# Side-chain swaps in a minibinder against a GntR family regulator

The target is a DNA-binding transcriptional regulator of the GntR family from Pseudonocardiaceae, and the sequence used may be just one domain of it.

Target sequence: MSGPAPRKYNPDNKTGYEYELLAEHLAGLIASGEWTPGRRMPGERSLAEEYGVALDTVRKATRILRERGLVQTLKSKGTFIAHPD

Starting minibinder, 76 residues: QRRRERERRRKLRIGRAMLRLMRASPRASPDMIEIFEAAIENIDLYSPEQLLGIFAILMPNDPEAVRRARAVVARQ

Predicted structure:
């Protein structure tokens, strides 16, 4: 018996601003352990391409993750999934 | 090793209390609950504040639940 399929980004069946839906999805990747602490988050343009959203939508979702302490931006190194403590 | 296990148990208590708040909300969906359950399964990856961050992102339309979840963290 196979396990559940990986979570997919499917905003068409949900209400809410697109950046909120993306933030929920990315938080899900963090929650499931698919994006583990210390891992580098994909670049903004890569995320925009992968999820078919505007670059500004990615930036807004990333800001939400950062404000909630789930990711951390290190100058000249990128954005990384935050460690506990 | 005992300190780490006590911290894990504390985080589980916090996460389970938050899950009860989410399940009690009329605004929670099965998808939100499933995501938060996954966070609890991976509890070692998060601090209590990070659990609150995940909760808040999943519950943007129920600020009272978020306030109560914050209180759960503050009590610990």
């Amino acid at each position: 018996m196979s396990g559940p399929a990986p979570r997919k980004y499917n905003p068409d069946n949900k209400t809410g601003y697109e950046y909120e839906l993306l933030a929920e999805h990315l938080a899900g990747l963090i929650a499931s352990g698919e994006w583990t602490p210390g891992r580098r988050m994909p670049g903004e343009r890569s995320l925009a391409e992968e999820y078919g959203v505007a670059l500004d939508t990615v930036r807004k979702a990333t800001r939400i993750l950062r404000e909630r302490g789930l990711v951390q931006t290190l100058k000249s190194k990128g954005t990384f999934i935050a460690h506990p403590d | 090793q005992r300190r780490r296990e006590r911290e894990r148990r504390r985080k589980l208590r916090i996460g389970r209390a938050m899950l009860r708040l989410m399940r009690a909300s009329p605004r929670a969906s099965p998808d939100m609950i499933e995501i938060f359950e996954a966070a609890i399964e991976n509890i070692d990856l998060y601090s209590p504040e990070q659990l609150l961050g995940i909760f808040a992102i999943l519950m943007p339309n129920d600020p009272e639940a978020v306030r109560r979840a914050r209180a759960v963290v503050a009590r610990q």

The site on the target combines a nonpolar patch (A27, I30, A31, I64 and L70) with acidic E20 and E24, basic R7, K14 and R68, and the loop prolines P37 and P84.

Every effect reported here rests on a computer model's assessment of the interface, so structures and outcomes alike are computed, not measured. Each mutant is made from, and compared with, the best design so far, called the template. All swaps are in the binder.

## A56->E

Q: Binder A56, in helix 3, rests against target R68. What does glutamate do here?

A: Predicted binding is essentially unchanged, and the template stays. E56 keeps the contact and adds a salt bridge to R68, while binder R70 no longer lies near that like charge. The cost of shedding water may offset the new attraction.

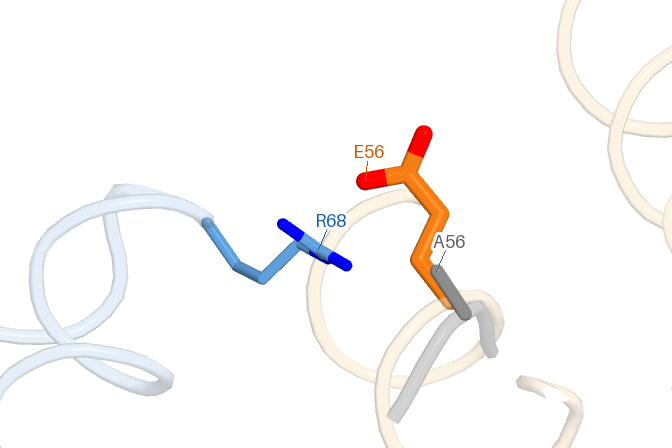
A56->E beside target R68, with the old side chain gray, the new one orange and target residues blue. Only one of the repeated predictions is pictured each time, with dashes for its possible hydrogen bonds; the text counts only contacts that most of the models share.

## A39->W

Q: In helix 2, binder A39 sits against target A31. What if it becomes tryptophan?

A: Predicted affinity is far lower, so alanine stays. The mutant has no reliable modelled placement on the target. Two alanines in contact probably leave too little room for an indole ring.

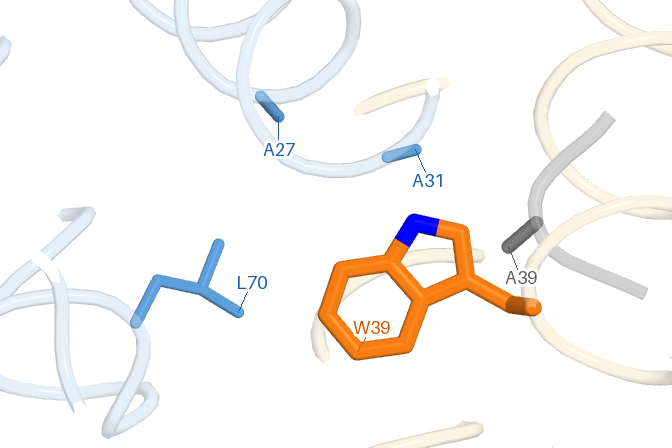
A39->W with target A27, A31 and L70.

## P60->R

Q: Binder loop residue P60 only grazes target E20 and E24. How does arginine fare?

A: Predicted binding is improved, and this mutant becomes the template. R60 lies against E20 and forms salt bridges with both glutamates, although binder I57 loses contact with target L65. A long, positive side chain appears well suited to this acidic pair.

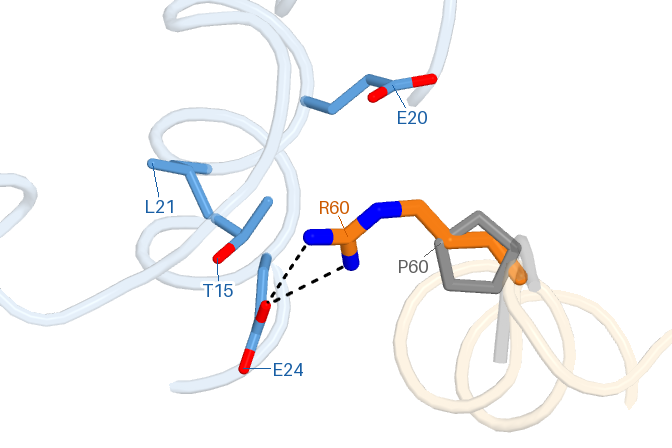
P60->R with target T15, E20, L21 and E24.

## R60->E

Q: Binder R60 now pairs with target E20 and E24. What follows from reversing its charge?

A: Predicted binding is sharply reduced, and R60 is retained. E60 still touches E20, but both salt bridges are gone and two negative charges sit together, which likely causes repulsion.

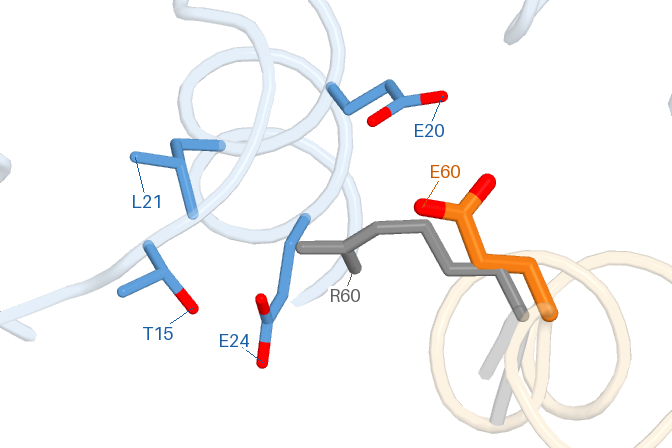
R60->E near target T15, E20, L21 and E24.

## A39->V + E49->Q + Q50->E + G53->E

Q: Binder A39 contacts target A31. In helix 3, Q50 touches target L70 and hydrogen-bonds to the backbone of G69 and H83, while E49 skims target R68, and G53 skims R68 and L70. What happens when all four change?

A: The mutant has far lower predicted affinity and is discarded. No dependable bound arrangement emerges. Crowding at positions 39 or 53 is plausible, as is a charge too near L70, but no swap can be singled out.

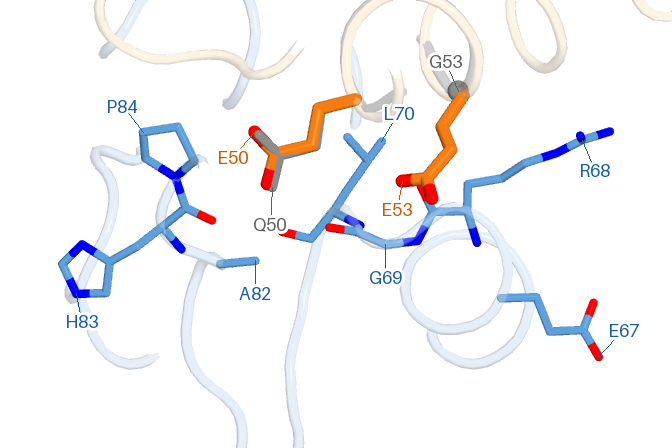
Q50->E + G53->E overlaid on the template's pose, with target R68, G69, L70 and H83.

## A38->Y

Q: Binder A38, in helix 2, lies just within reach of target R7, A31 and S32. What does tyrosine bring?

A: Predicted affinity is lower, and the swap is dropped. Y38 leans on S32, and binder Q50 trades its backbone hydrogen bond with target G69 for one with A82. The large ring may shift how the binder sits.

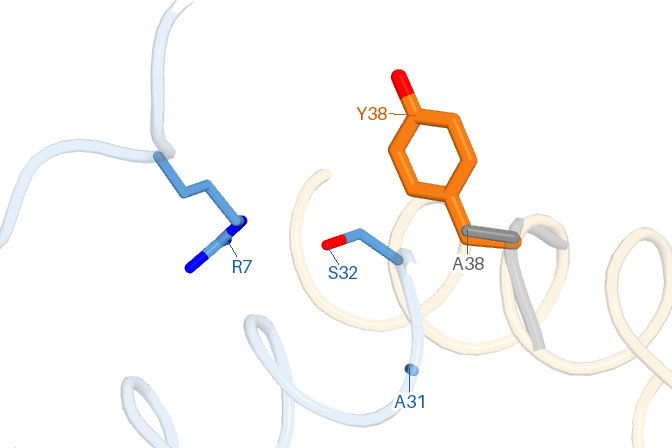
A38->Y with target R7, A31 and S32.

## L45->D

Q: Binder loop residue L45 lies against target P37. How does aspartate compare?

A: Predicted binding is greatly reduced, so the template stands. The binder can no longer be placed with confidence. A negative charge may be costly beside the nonpolar proline ring.

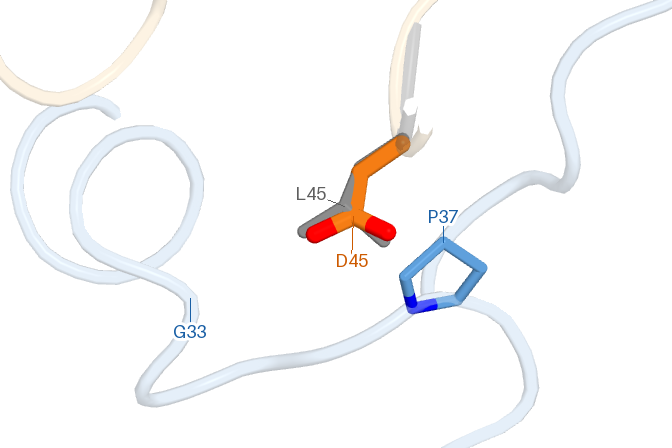
L45->D overlaid on the template's pose, with target G33 and P37.

## R60->N

Q: What if neutral asparagine replaces binder R60, the salt-bridge partner of target E20 and E24?

A: Predicted affinity is much lower, and arginine stays. N60 hydrogen-bonds to E20 but makes neither salt bridge. Avoiding repulsion is apparently not enough: positive charge and reach seem to be what count.

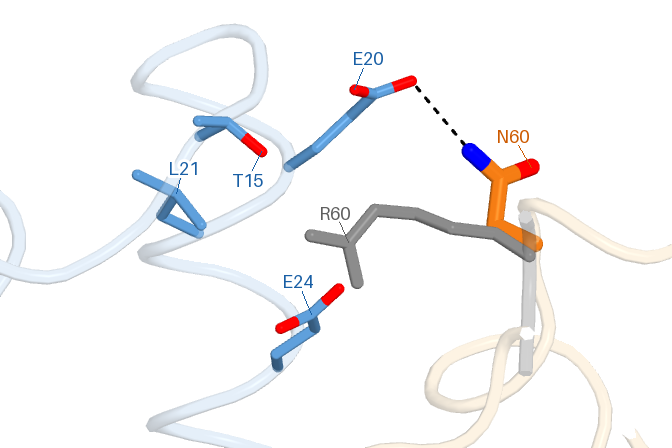
R60->N with target T15, E20, L21 and E24.

## L45->N

Q: Returning to binder L45 and its contact with target P37, what does asparagine do?

A: Predicted affinity is higher, making this the new template. N45 still rests on P37, and binder Y46 loses its packing against target A31, so the contacts do not explain the gain. Since asparagine and aspartate are similar in shape, charge was probably the trouble with D45.

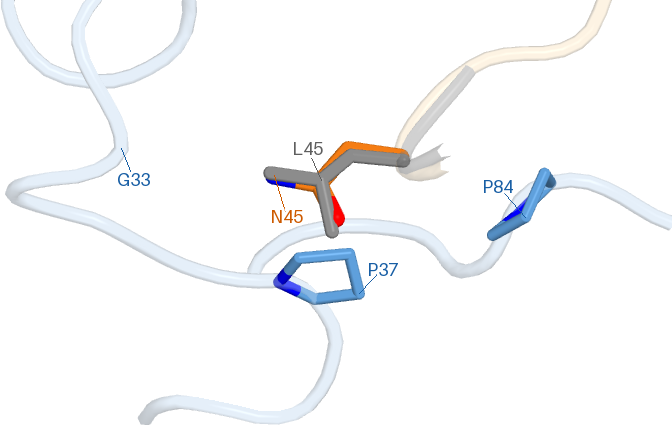
L45->N with target G33, P37 and P84.

## N42->S + Y46->G + Q50->H + I54->L

Q: In the binder's loop, N42 hydrogen-bonds to the target backbone at A31 and S32, and Y46 does so at I30 and A31 while touching I30. In helix 3, Q50 bonds to target G69 and H83 and touches L70, and I54 meets target A31 and L70. What comes of swapping them together?

A: Predicted binding is heavily reduced, and none of the swaps is kept. The modelled complex is too uncertain to show contacts. Removing the ring at 46 or shortening residue 42 could matter, but the effects cannot be separated.

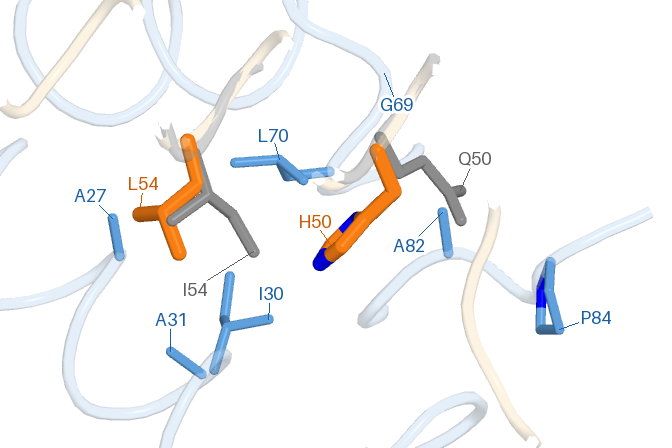
Q50->H + I54->L overlaid on the template's pose, with target I30, A31, G69 and L70.

## S47->Y

Q: Binder loop residue S47 brushes target P84 and D85. What is the effect of tyrosine?

A: Predicted affinity is far lower, so serine remains. Y47 contacts both residues and hydrogen-bonds to the D85 backbone, but binder Q50 loses its hold on target G69, L70 and H83. The ring may make its own contacts by displacing the start of helix 3.

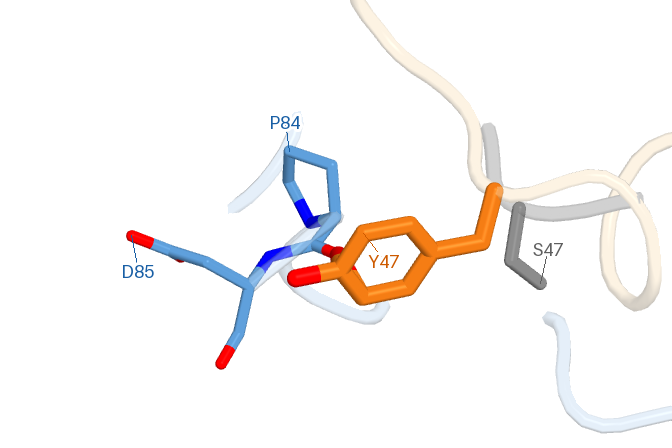
S47->Y beside target P84 and D85.

## L58->V

Q: Binder L58, in helix 3, leans on target E24. What happens with the shorter valine?

A: Predicted binding is about the same, and the template keeps leucine. V58 has no consistent target contact, suggesting that this bit of packing contributes little.

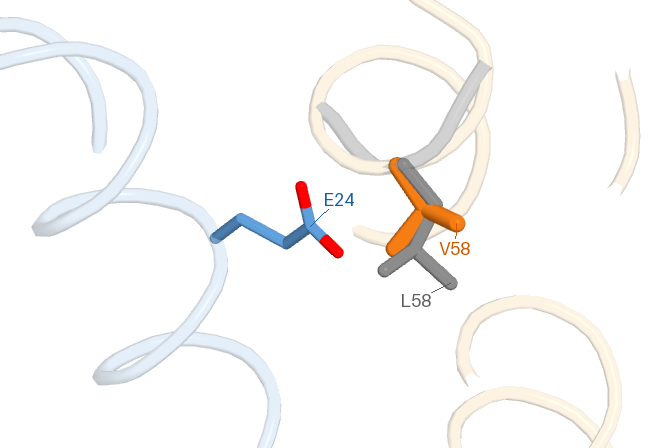
L58->V beside target E24.

## S29->T + D31->T + M32->A + Y46->F

Q: Binder loop residue S29 has no regular target partner. In helix 2, D31 grazes target R7 and K14, and M32 grazes target E24. Binder Y46 touches target I30 and hydrogen-bonds to the I30 and A31 backbone. How does this combination fare?

A: Predicted binding is improved, and all four swaps enter the template. F46 gives up the hydrogen bonds but lies against both I30 and A31, while binder A38 settles onto target S32. Binder T31 only skims K14, and T29 and A32 make no lasting contact. A better nonpolar fit at 46 is one possible reason, though no mutant isolates it.

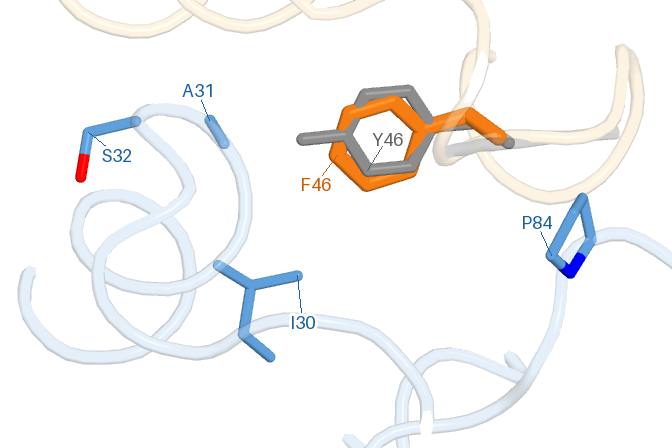
Y46->F with target I30, A31, S32 and P84.

## Q50->V

Q: Binder Q50 touches target L70 and hydrogen-bonds to the backbone of G69 and H83. What if valine takes its place?

A: Predicted affinity hardly moves, and Q50 stays. V50 loses the hydrogen bonds but still contacts L70, which binder I57 now reaches too. Either the bonds add little or nonpolar packing makes up for them.

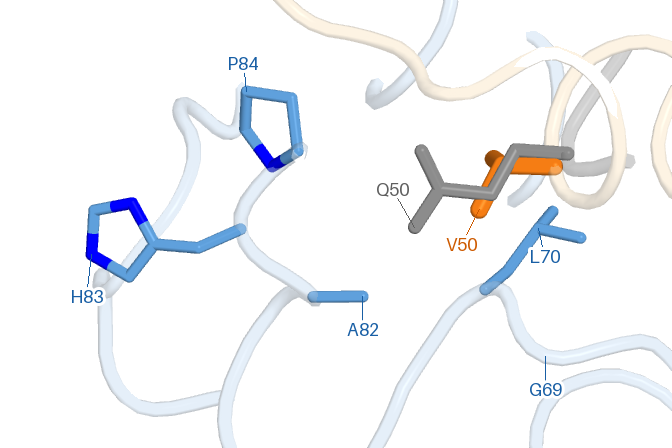
Q50->V with target G69, L70, A82, H83 and P84.

## E34->D

Q: Binder E34, in helix 2, forms a salt bridge with target R7. What does the same charge on a shorter side chain do?

A: Predicted binding is effectively unchanged, and the swap is not adopted. D34 has no persistent target contact, so the bridge appears dispensable.

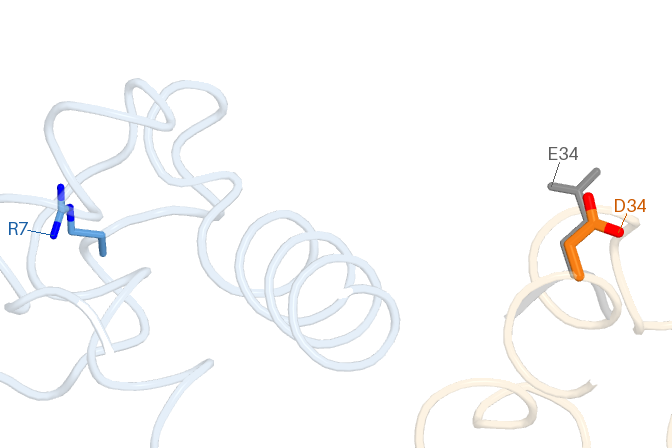
E34->D beside target R7.

## A56->E

Q: Binder A56 still rests against target R68. How does glutamate behave in the current template?

A: Predicted affinity is again about level, and alanine stays. E56 keeps the packing and adds the salt bridge. The same result in two templates suggests that this pairing offers little net benefit.

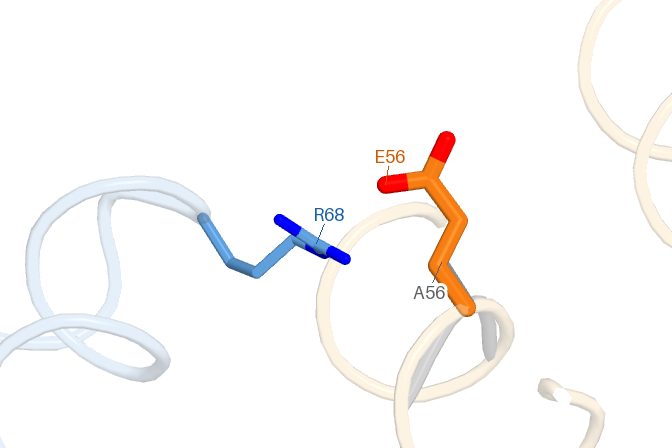
A56->E with target R68.

## The resulting design

The best design overall carries S29->T + D31->T + M32->A + L45->N + Y46->F + P60->R, and its predicted affinity is far higher than that of the starting minibinder.

Final sequence: QRRRERERRRKLRIGRAMLRLMRASPRATPTAIEIFEAAIENIDNFSPEQLLGIFAILMRNDPEAVRRARAVVARQ

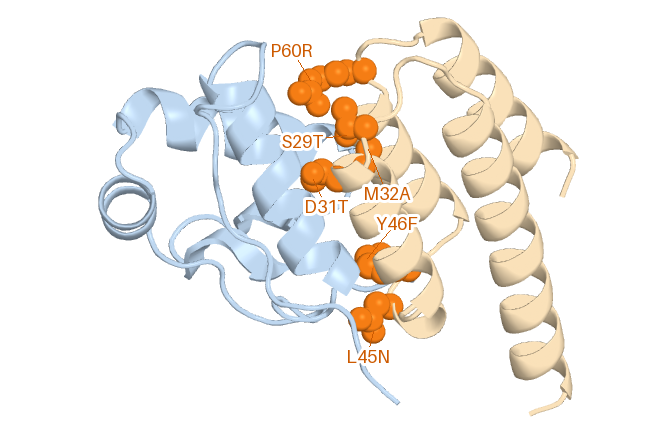
The whole final complex, with the target pale blue, the binder pale orange and side chains that differ from the start as orange spheres.

## What this target wants from a binder

The predictions favor a close-fitting nonpolar core. Binder I35, A39, F46, I54 and I57 cover the target around A27, G28, I30, A31, I64 and L70, while binder N42 hydrogen-bonds to the target backbone. Most of these roles are inferred from modelled contacts and are not tested singly.

The clearest predicted preference is for arginine at binder position 60, reaching target E20 and E24. At position 45, neutral asparagine is favored over leucine, and position 50 accepts glutamine or valine, both of which touch target L70. Salt bridges are not equally valuable: those to target R7 and R68 make little difference to predicted binding.

The predictions argue against negative charge at binder positions 45 and 60, and against large aromatic rings at 38, 39 and 47, where small alanine or serine side chains are favored.